How can a binder grip a helical surface where small, nonpolar side chains offer little to hold and charged ones lie close by? That is the problem at this site on a DUF302 domain-containing protein from a Dehalococcoidia bacterium. The binder is a nanobody.

Target sequence: MSSSPVLQFRIDLPFAAAEEAVRAALAVEGFGILTEVNVAAVFKSRLGLDTPPQKLLGACNPDLAHASLEAEPSVGAFLPCGVALREGEAPGQTLVALQNPALLAGMFSTPGLETPSLDATTRLTRALSSIGSPV

Starting nanobody: QVQLQESGGGLVQAGGSLRLSCTYSGQTSSIVLMGWFRQAPGKERETVATILFVNGNTQYADAVKGRFTISRDNAKDTVYLEMNSLKPEDTAVYYCASTYKVSEDFYEYNWGQGTQVTVSS

The predicted pose of the binder on its target:
Amino acid sequence: MSSSPVLQFRIDLPFAAAEEAVRAALAVEGFGILTEVNVAAVFKSRLGLDTPPQKLLGACNPDLAHASLEAEPSVGAFLPCGVALREGEAPGQTLVALQNPALLAGMFSTPGLETPSLDATTRLTRALSSIGSPV
Amino acid sequence: QVQLQESGGGLVQAGGSLRLSCTYSGQTSSIVLMGWFRQAPGKERETVATILFVNGNTQYADAVKGRFTISRDNAKDTVYLEMNSLKPEDTAVYYCASTYKVSEDFYEYNWGQGTQVTVSS
């Protein structure tokens, strides 16, 4: 089990194309995007800052979410699964950070939470590995 | 909406080669990602190889790097998996899968029916 709270990947695509690839890869693993925050737009409108593209996505696999919430209702504070995209340092590169569900489940010590959390970690890792490289 | 048909599986001796084909049809202009996945009896499904339609970038599972090649022929609406230096542990049902954009915020996926690859020792 990874000790990192996030799982990180690099995608060799510009930001907009990388986001489409992420959404497509997550869909094949049963994850749809339920929430989205355009961070750059928020910083511009609220703080007057121009920042590189950055989006926070909330990914949900309904079967895994249902199993998790039945086992531990308070896990909802960590759902949907966070997927953060930001522009990389090199041209044509995007970085993705995924919430690590297995690590978070271990913090609850709830017996019924481990299985759906490990399944989520496996599926999320498989999705991002199909379009990018771990970093 | 995107239909997939696999072919090319079969029985082959260790060290041999096979080429799998996946013909896609329907809303093919919306395809974002295609790939080959495999599942052996009693094992989890695993990714074998993927290809992004926007630029042709490919990714491979470590177990198949250097032996397998995924490619796309746009004229024939077909994605191939060239499998060389086959090992008994490559024995599995191989599935083609496609993820495609349905609307601005919605992506769907589809799987083929699978094709059996058996590598005898």

Nothing here has been made or tested; structures and binding effects alike are computed. Numbering runs sequentially along each chain, not by an antibody scheme. Each trial modifies the reference, the best design so far, and replacements carry forward only when they improve on it.

Q: Should I worry about T99N+D105R+Y109F?

A: Yes, binding is predicted to worsen greatly. In the reference's CDR3 loop, Thr99 hydrogen-bonds to the backbone of target Ala24, Asp105 sits near the like-charged target Glu36, and Tyr109 rests on target Ala27 and Val28. The variant cannot be placed reliably, and no single replacement can be blamed.

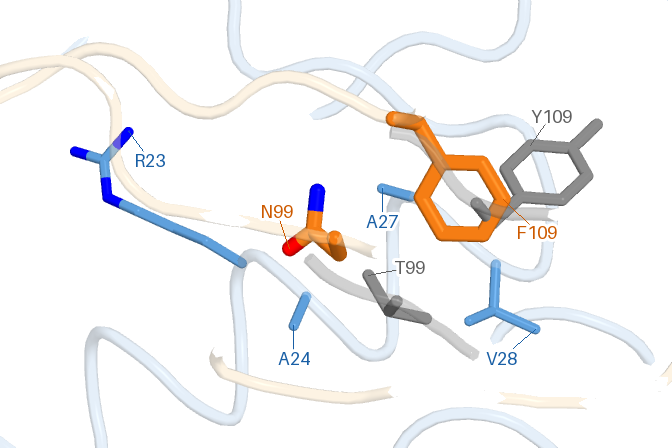
T99N and Y109F near target Ala24, Ala27 and Val28, with old side chains gray, new ones orange and target residues blue. The close-ups each come from a single predicted structure, whose polar contacts are dashed; only those that persist from model to model count as bonds in the text.

Q: Should T99L go into affinity maturation?

A: No, it is expected to undermine binding. Leucine is larger than threonine and lacks the hydroxyl that can bond to target Ala24. Either difference could matter, since its position is uncertain.

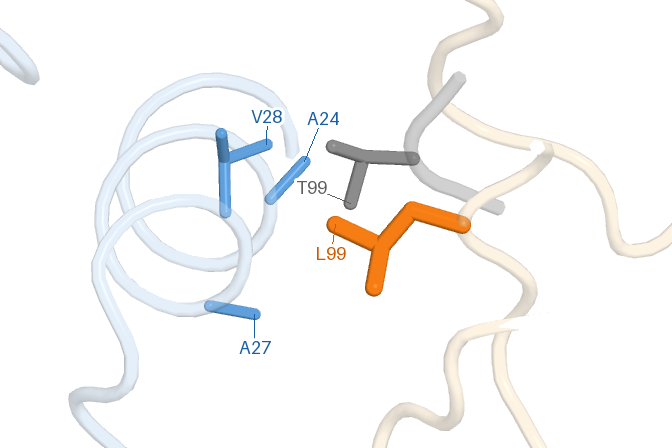
T99L beside target Ala24, Ala27 and Val28.

Q: How does Y109K alter recognition of the target?

A: Predicted recognition worsens. A flexible, charged chain replaces the ring lying against target Ala27 and Val28. Lysine may cover this nonpolar patch poorly, though no dependable arrangement emerges.

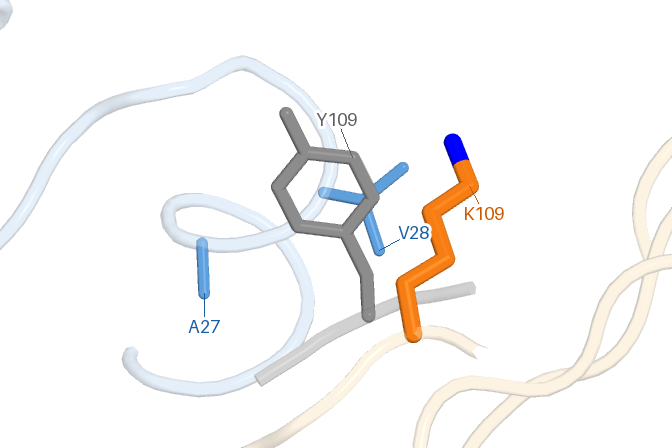
Y109K beside target Ala27 and Val28.

Q: How would Y107H change the interaction?

A: It is predicted to weaken it. Tyr107 in CDR3 leans on target Arg23 and Ala24. Histidine's contacts are unresolved, but its smaller, more polar ring probably offers less packing surface.

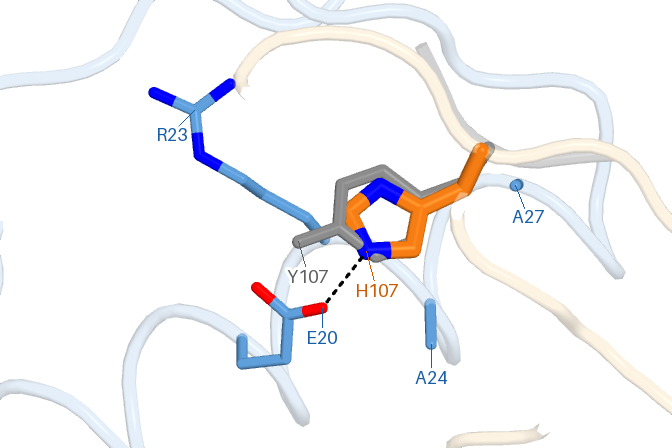
Y107H with target Glu20, Arg23, Ala24 and Ala27.

Q: Does Y107K hurt binding?

A: Yes, severely, according to the prediction. Lysine removes the same ring and could bring positive charge near target Arg23. Repulsion is only an inference, as the variant has no clear placement.

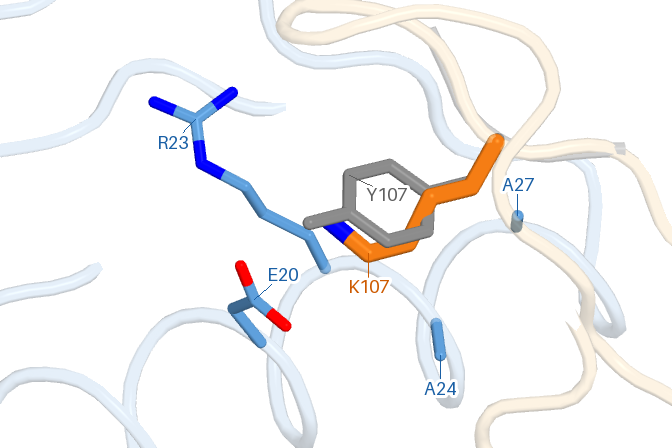
Y107K overlaid on the reference pose, near target Glu20, Arg23 and Ala24.

Q: Is V54R+T99L+K101R cause for concern?

A: Yes, modelled binding worsens. In the reference, Val54 of CDR2 touches target Leu13, and Lys101 of CDR3 forms a salt bridge with target Glu20. The new contacts are unknown. T99L is unfavorable alone, so its companions cannot be judged here.

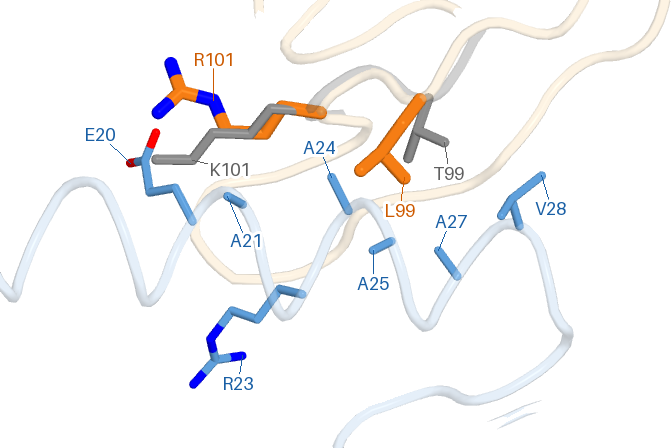
T99L and K101R overlaid on the reference pose, near target Glu20 and Ala24.

Q: Does T50F belong in affinity maturation?

A: No, it lowers predicted binding. Thr50 in CDR2 nestles against target Ser130 and hydrogen-bonds to its backbone. Phenylalanine's side chain cannot make that bond and may be too bulky, although the resulting geometry is uncertain.

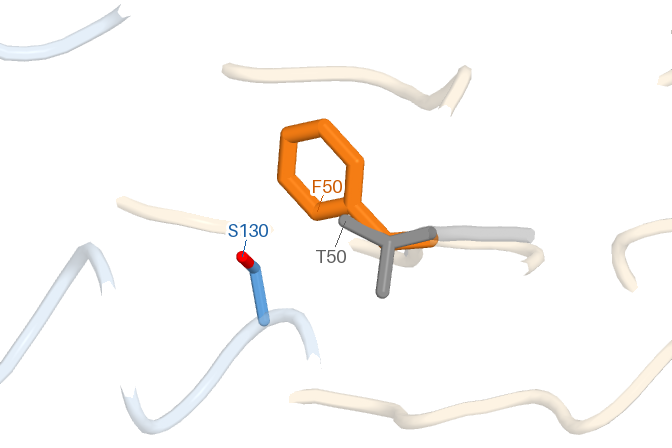
T50F beside target Ser130.

Q: What does L33F+T99L+D105G do to recognition?

A: Computed recognition worsens sharply. Leu33 in CDR1 contacts target Ala25 and Ile131 in the reference, while the variant finds no convincing fit. With T99L present and glycine possibly loosening CDR3, this says little about a ring at binder position 33.

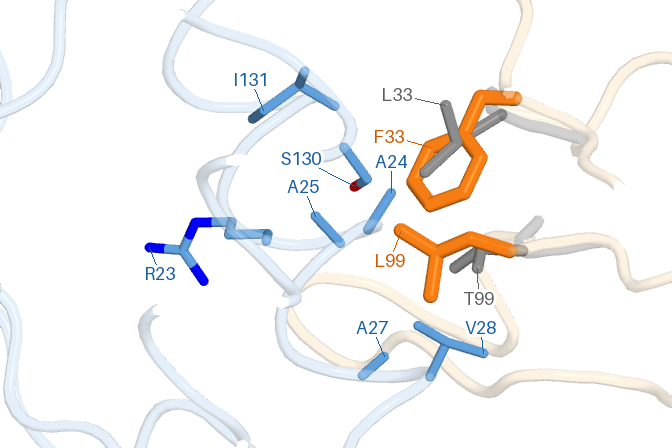
L33F and T99L overlaid on the reference pose, near target Ala24, Ala25 and Ile131.

Q: How would V32F+Q59Y+Y109I affect the interaction?

A: It is expected to weaken it. In the reference, Val32 of CDR1 meets target Ala24, Gln59 of CDR2 lies along target Ser130, Ile131 and Gly132, and Tyr109 covers target Ala27 and Val28. The new rings might crowd the interface, but the structure is too uncertain to identify a cause.

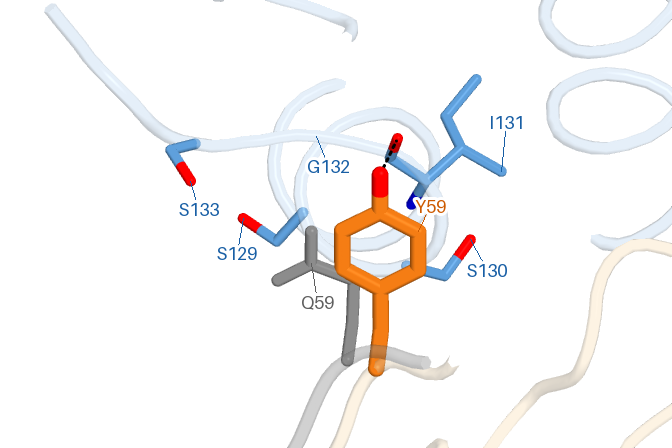
Q59Y beside target Ser130, Ile131 and Gly132.

Q: Does Y107L harm binding?

A: Yes, predicted binding falls, and the complex is poorly defined. Since histidine, lysine and leucine all fall short, tyrosine's broad ring or its hydroxyl seems to suit the surface at target Arg23 and Ala24.

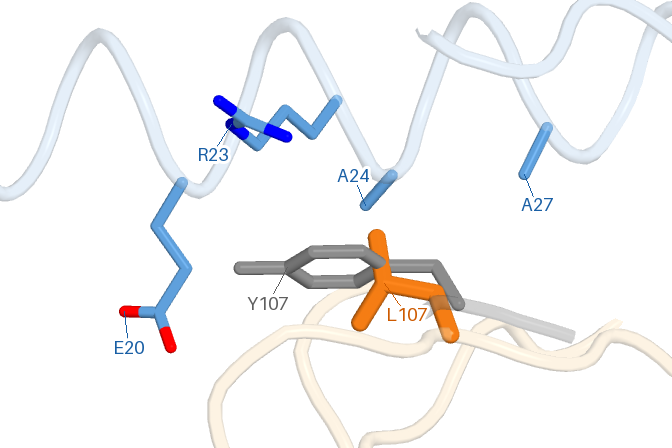
Y107L with target Glu20, Arg23, Ala24 and Ala27.

Q: Should I worry about Y109F alone?

A: No, it is predicted to enhance binding, and it enters the reference. Binder Phe109 keeps target Val28 but leaves Ala27, while framework Phe37 takes over from framework Trp111 against that valine. Shedding the hydroxyl may let this nonpolar cluster settle better. The first trial's loss therefore probably involves its other replacements.

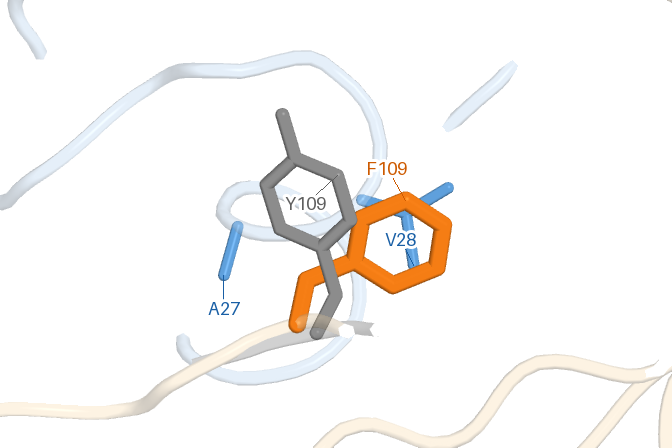
Y109F beside target Ala27 and Val28.

Q: Should K101R+E104D+F106K go into affinity maturation?

A: Yes, it boosts computed binding, and all three CDR3 replacements are kept. Binder Arg101 preserves the salt bridge to target Glu20, while Asp104 and Lys106 make no lasting target contact, like their predecessors. Binder Tyr107 now also reaches Glu20, and binder Asp105 is no longer near target Glu36. Added packing and less repulsion could explain the gain, but no replacement earns individual credit.

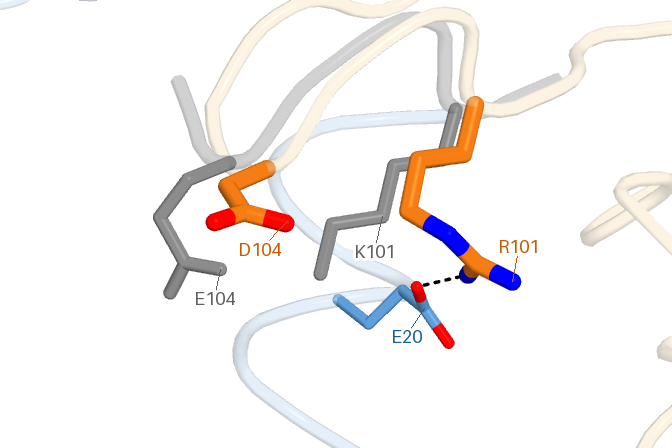
K101R and E104D with target Glu20.

Q: How does F109R alter recognition?

A: Predicted recognition improves, giving a new reference. Binder Arg109 still lies against target Val28. Elsewhere in the binder, Leu52 gains target Leu13, Thr99 gains target Val28, and Asn55 hydrogen-bonds to the backbone of target Asp12. Binder Leu33 slips from target Ala25 and Ile131, and binder Phe37 from target Val28. The benefit may come from this wider resettling. Given lysine's earlier result, positive charge alone is an unlikely explanation.

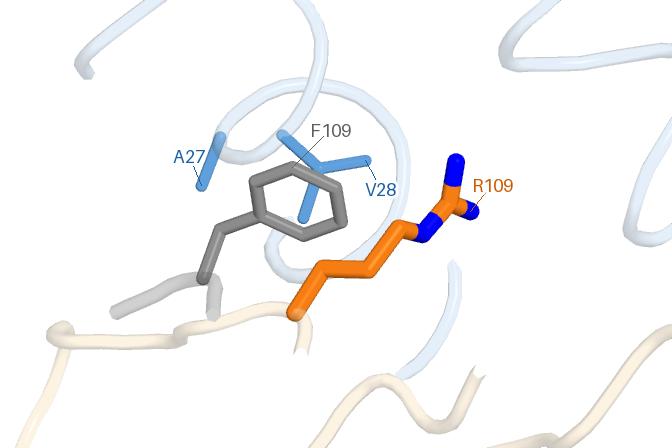
F109R beside target Ala27 and Val28.

Q: How would V32H+L52V+T99F change the interaction?

A: It is predicted to weaken it greatly. The reference has Val32 on target Glu20 and Ala24, Leu52 spanning target Leu13 and Ile131, and Thr99 on target Ala24 and Val28. Rings may crowd the helix while the shorter valine loses reach, but these effects cannot be separated, and no reliable structure results.

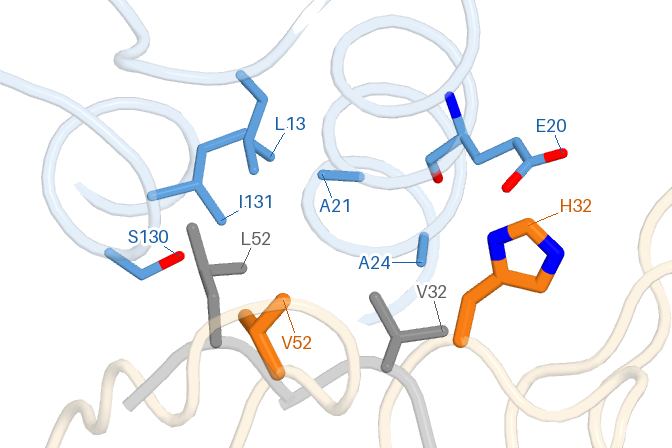
V32H and L52V with target Leu13, Glu20, Ala24 and Ile131.

Q: Does N57G+R101P+D105E hurt binding?

A: Yes, the predicted loss is large. In the reference, Asn57 of CDR2 hydrogen-bonds to the backbone of target Asp12, while binder Arg101 and Asp105 form salt bridges with target Glu20 and Arg23, respectively. Glycine and proline remove bonding groups and may reshape their loops; glutamate keeps the charge on a longer chain. Any could contribute, and the variant's placement is unclear.

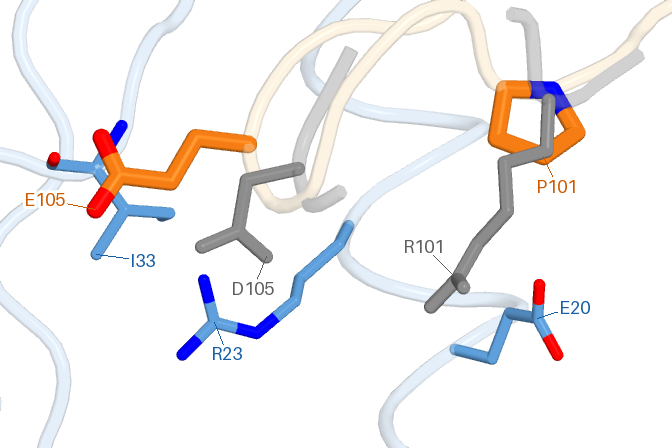
D105E and R101P overlaid on the reference pose, near target Glu20 and Arg23.

Q: Is L33Y cause for concern?

A: No, it is expected to enhance binding, and it joins the reference. Binder Leu33 by now only grazes target Ser130 and Ile131. Tyrosine sits against both and reaches target Ala25, while binder Val32 gains target Ala21. The larger side chain plausibly fills a gap between the helices.

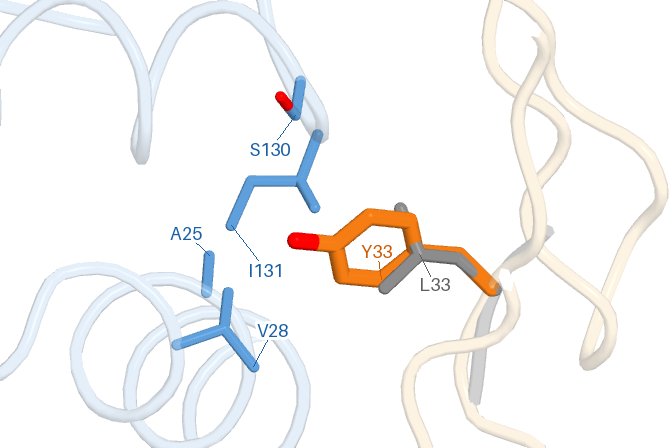
L33Y with target Ala25, Ser130 and Ile131.

Q: Does Y33W belong in affinity maturation?

A: No, it reduces modelled binding. Tryptophan keeps tyrosine's partners and adds target Ala24 and Val28, but binder Val32 loses target Glu20. The bigger ring may displace its neighbor; touching more residues need not mean a better fit.

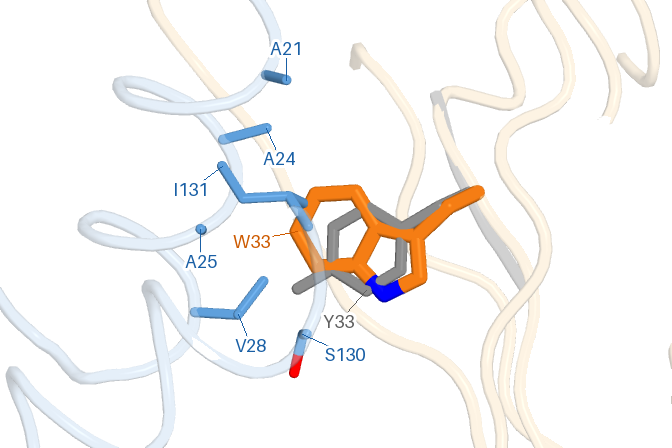
Y33W with target Ala24, Ala25, Val28, Ser130 and Ile131.

The best design overall carries L33Y+K101R+E104D+F106K+Y109R. It is predicted to bind far better than the starting nanobody, with a confidently modelled interface.

Final sequence: QVQLQESGGGLVQAGGSLRLSCTYSGQTSSIVYMGWFRQAPGKERETVATILFVNGNTQYADAVKGRFTISRDNAKDTVYLEMNSLKPEDTAVYYCASTYRVSDDKYERNWGQGTQVTVSS

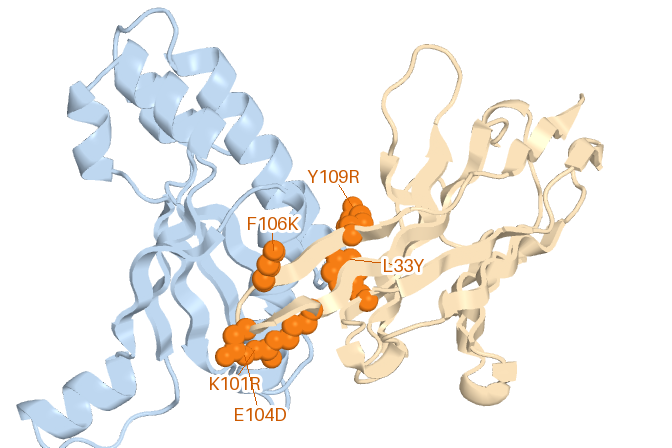
The final complex, with the target pale blue, the binder pale orange and side chains that differ from the start as orange spheres.

The predictions favor closely fitted packing bordered by polar contacts. On the binder, that means tyrosine at 107 over target Arg23 and Ala24, and tyrosine at 33 against target Ala25, Ser130 and Ile131. At binder position 109, facing target Val28, arginine does best, and phenylalanine also improves on tyrosine. Compact threonines suit binder positions 50 and 99. Binder Val32, Leu52, Val54 and Gln59 complete the packing, though none is tested alone.

Around this core, the favored design pairs its positive Arg101 with target Glu20, its negative Asp105 with target Arg23, and its Asn55 and Asn57 amides with the backbone of target Asp12. The predictions argue against disturbing several of these polar links together, and against giving the binder phenylalanine at 50, leucine at 99, lysine at 109, tryptophan at 33, or histidine, lysine or leucine at 107.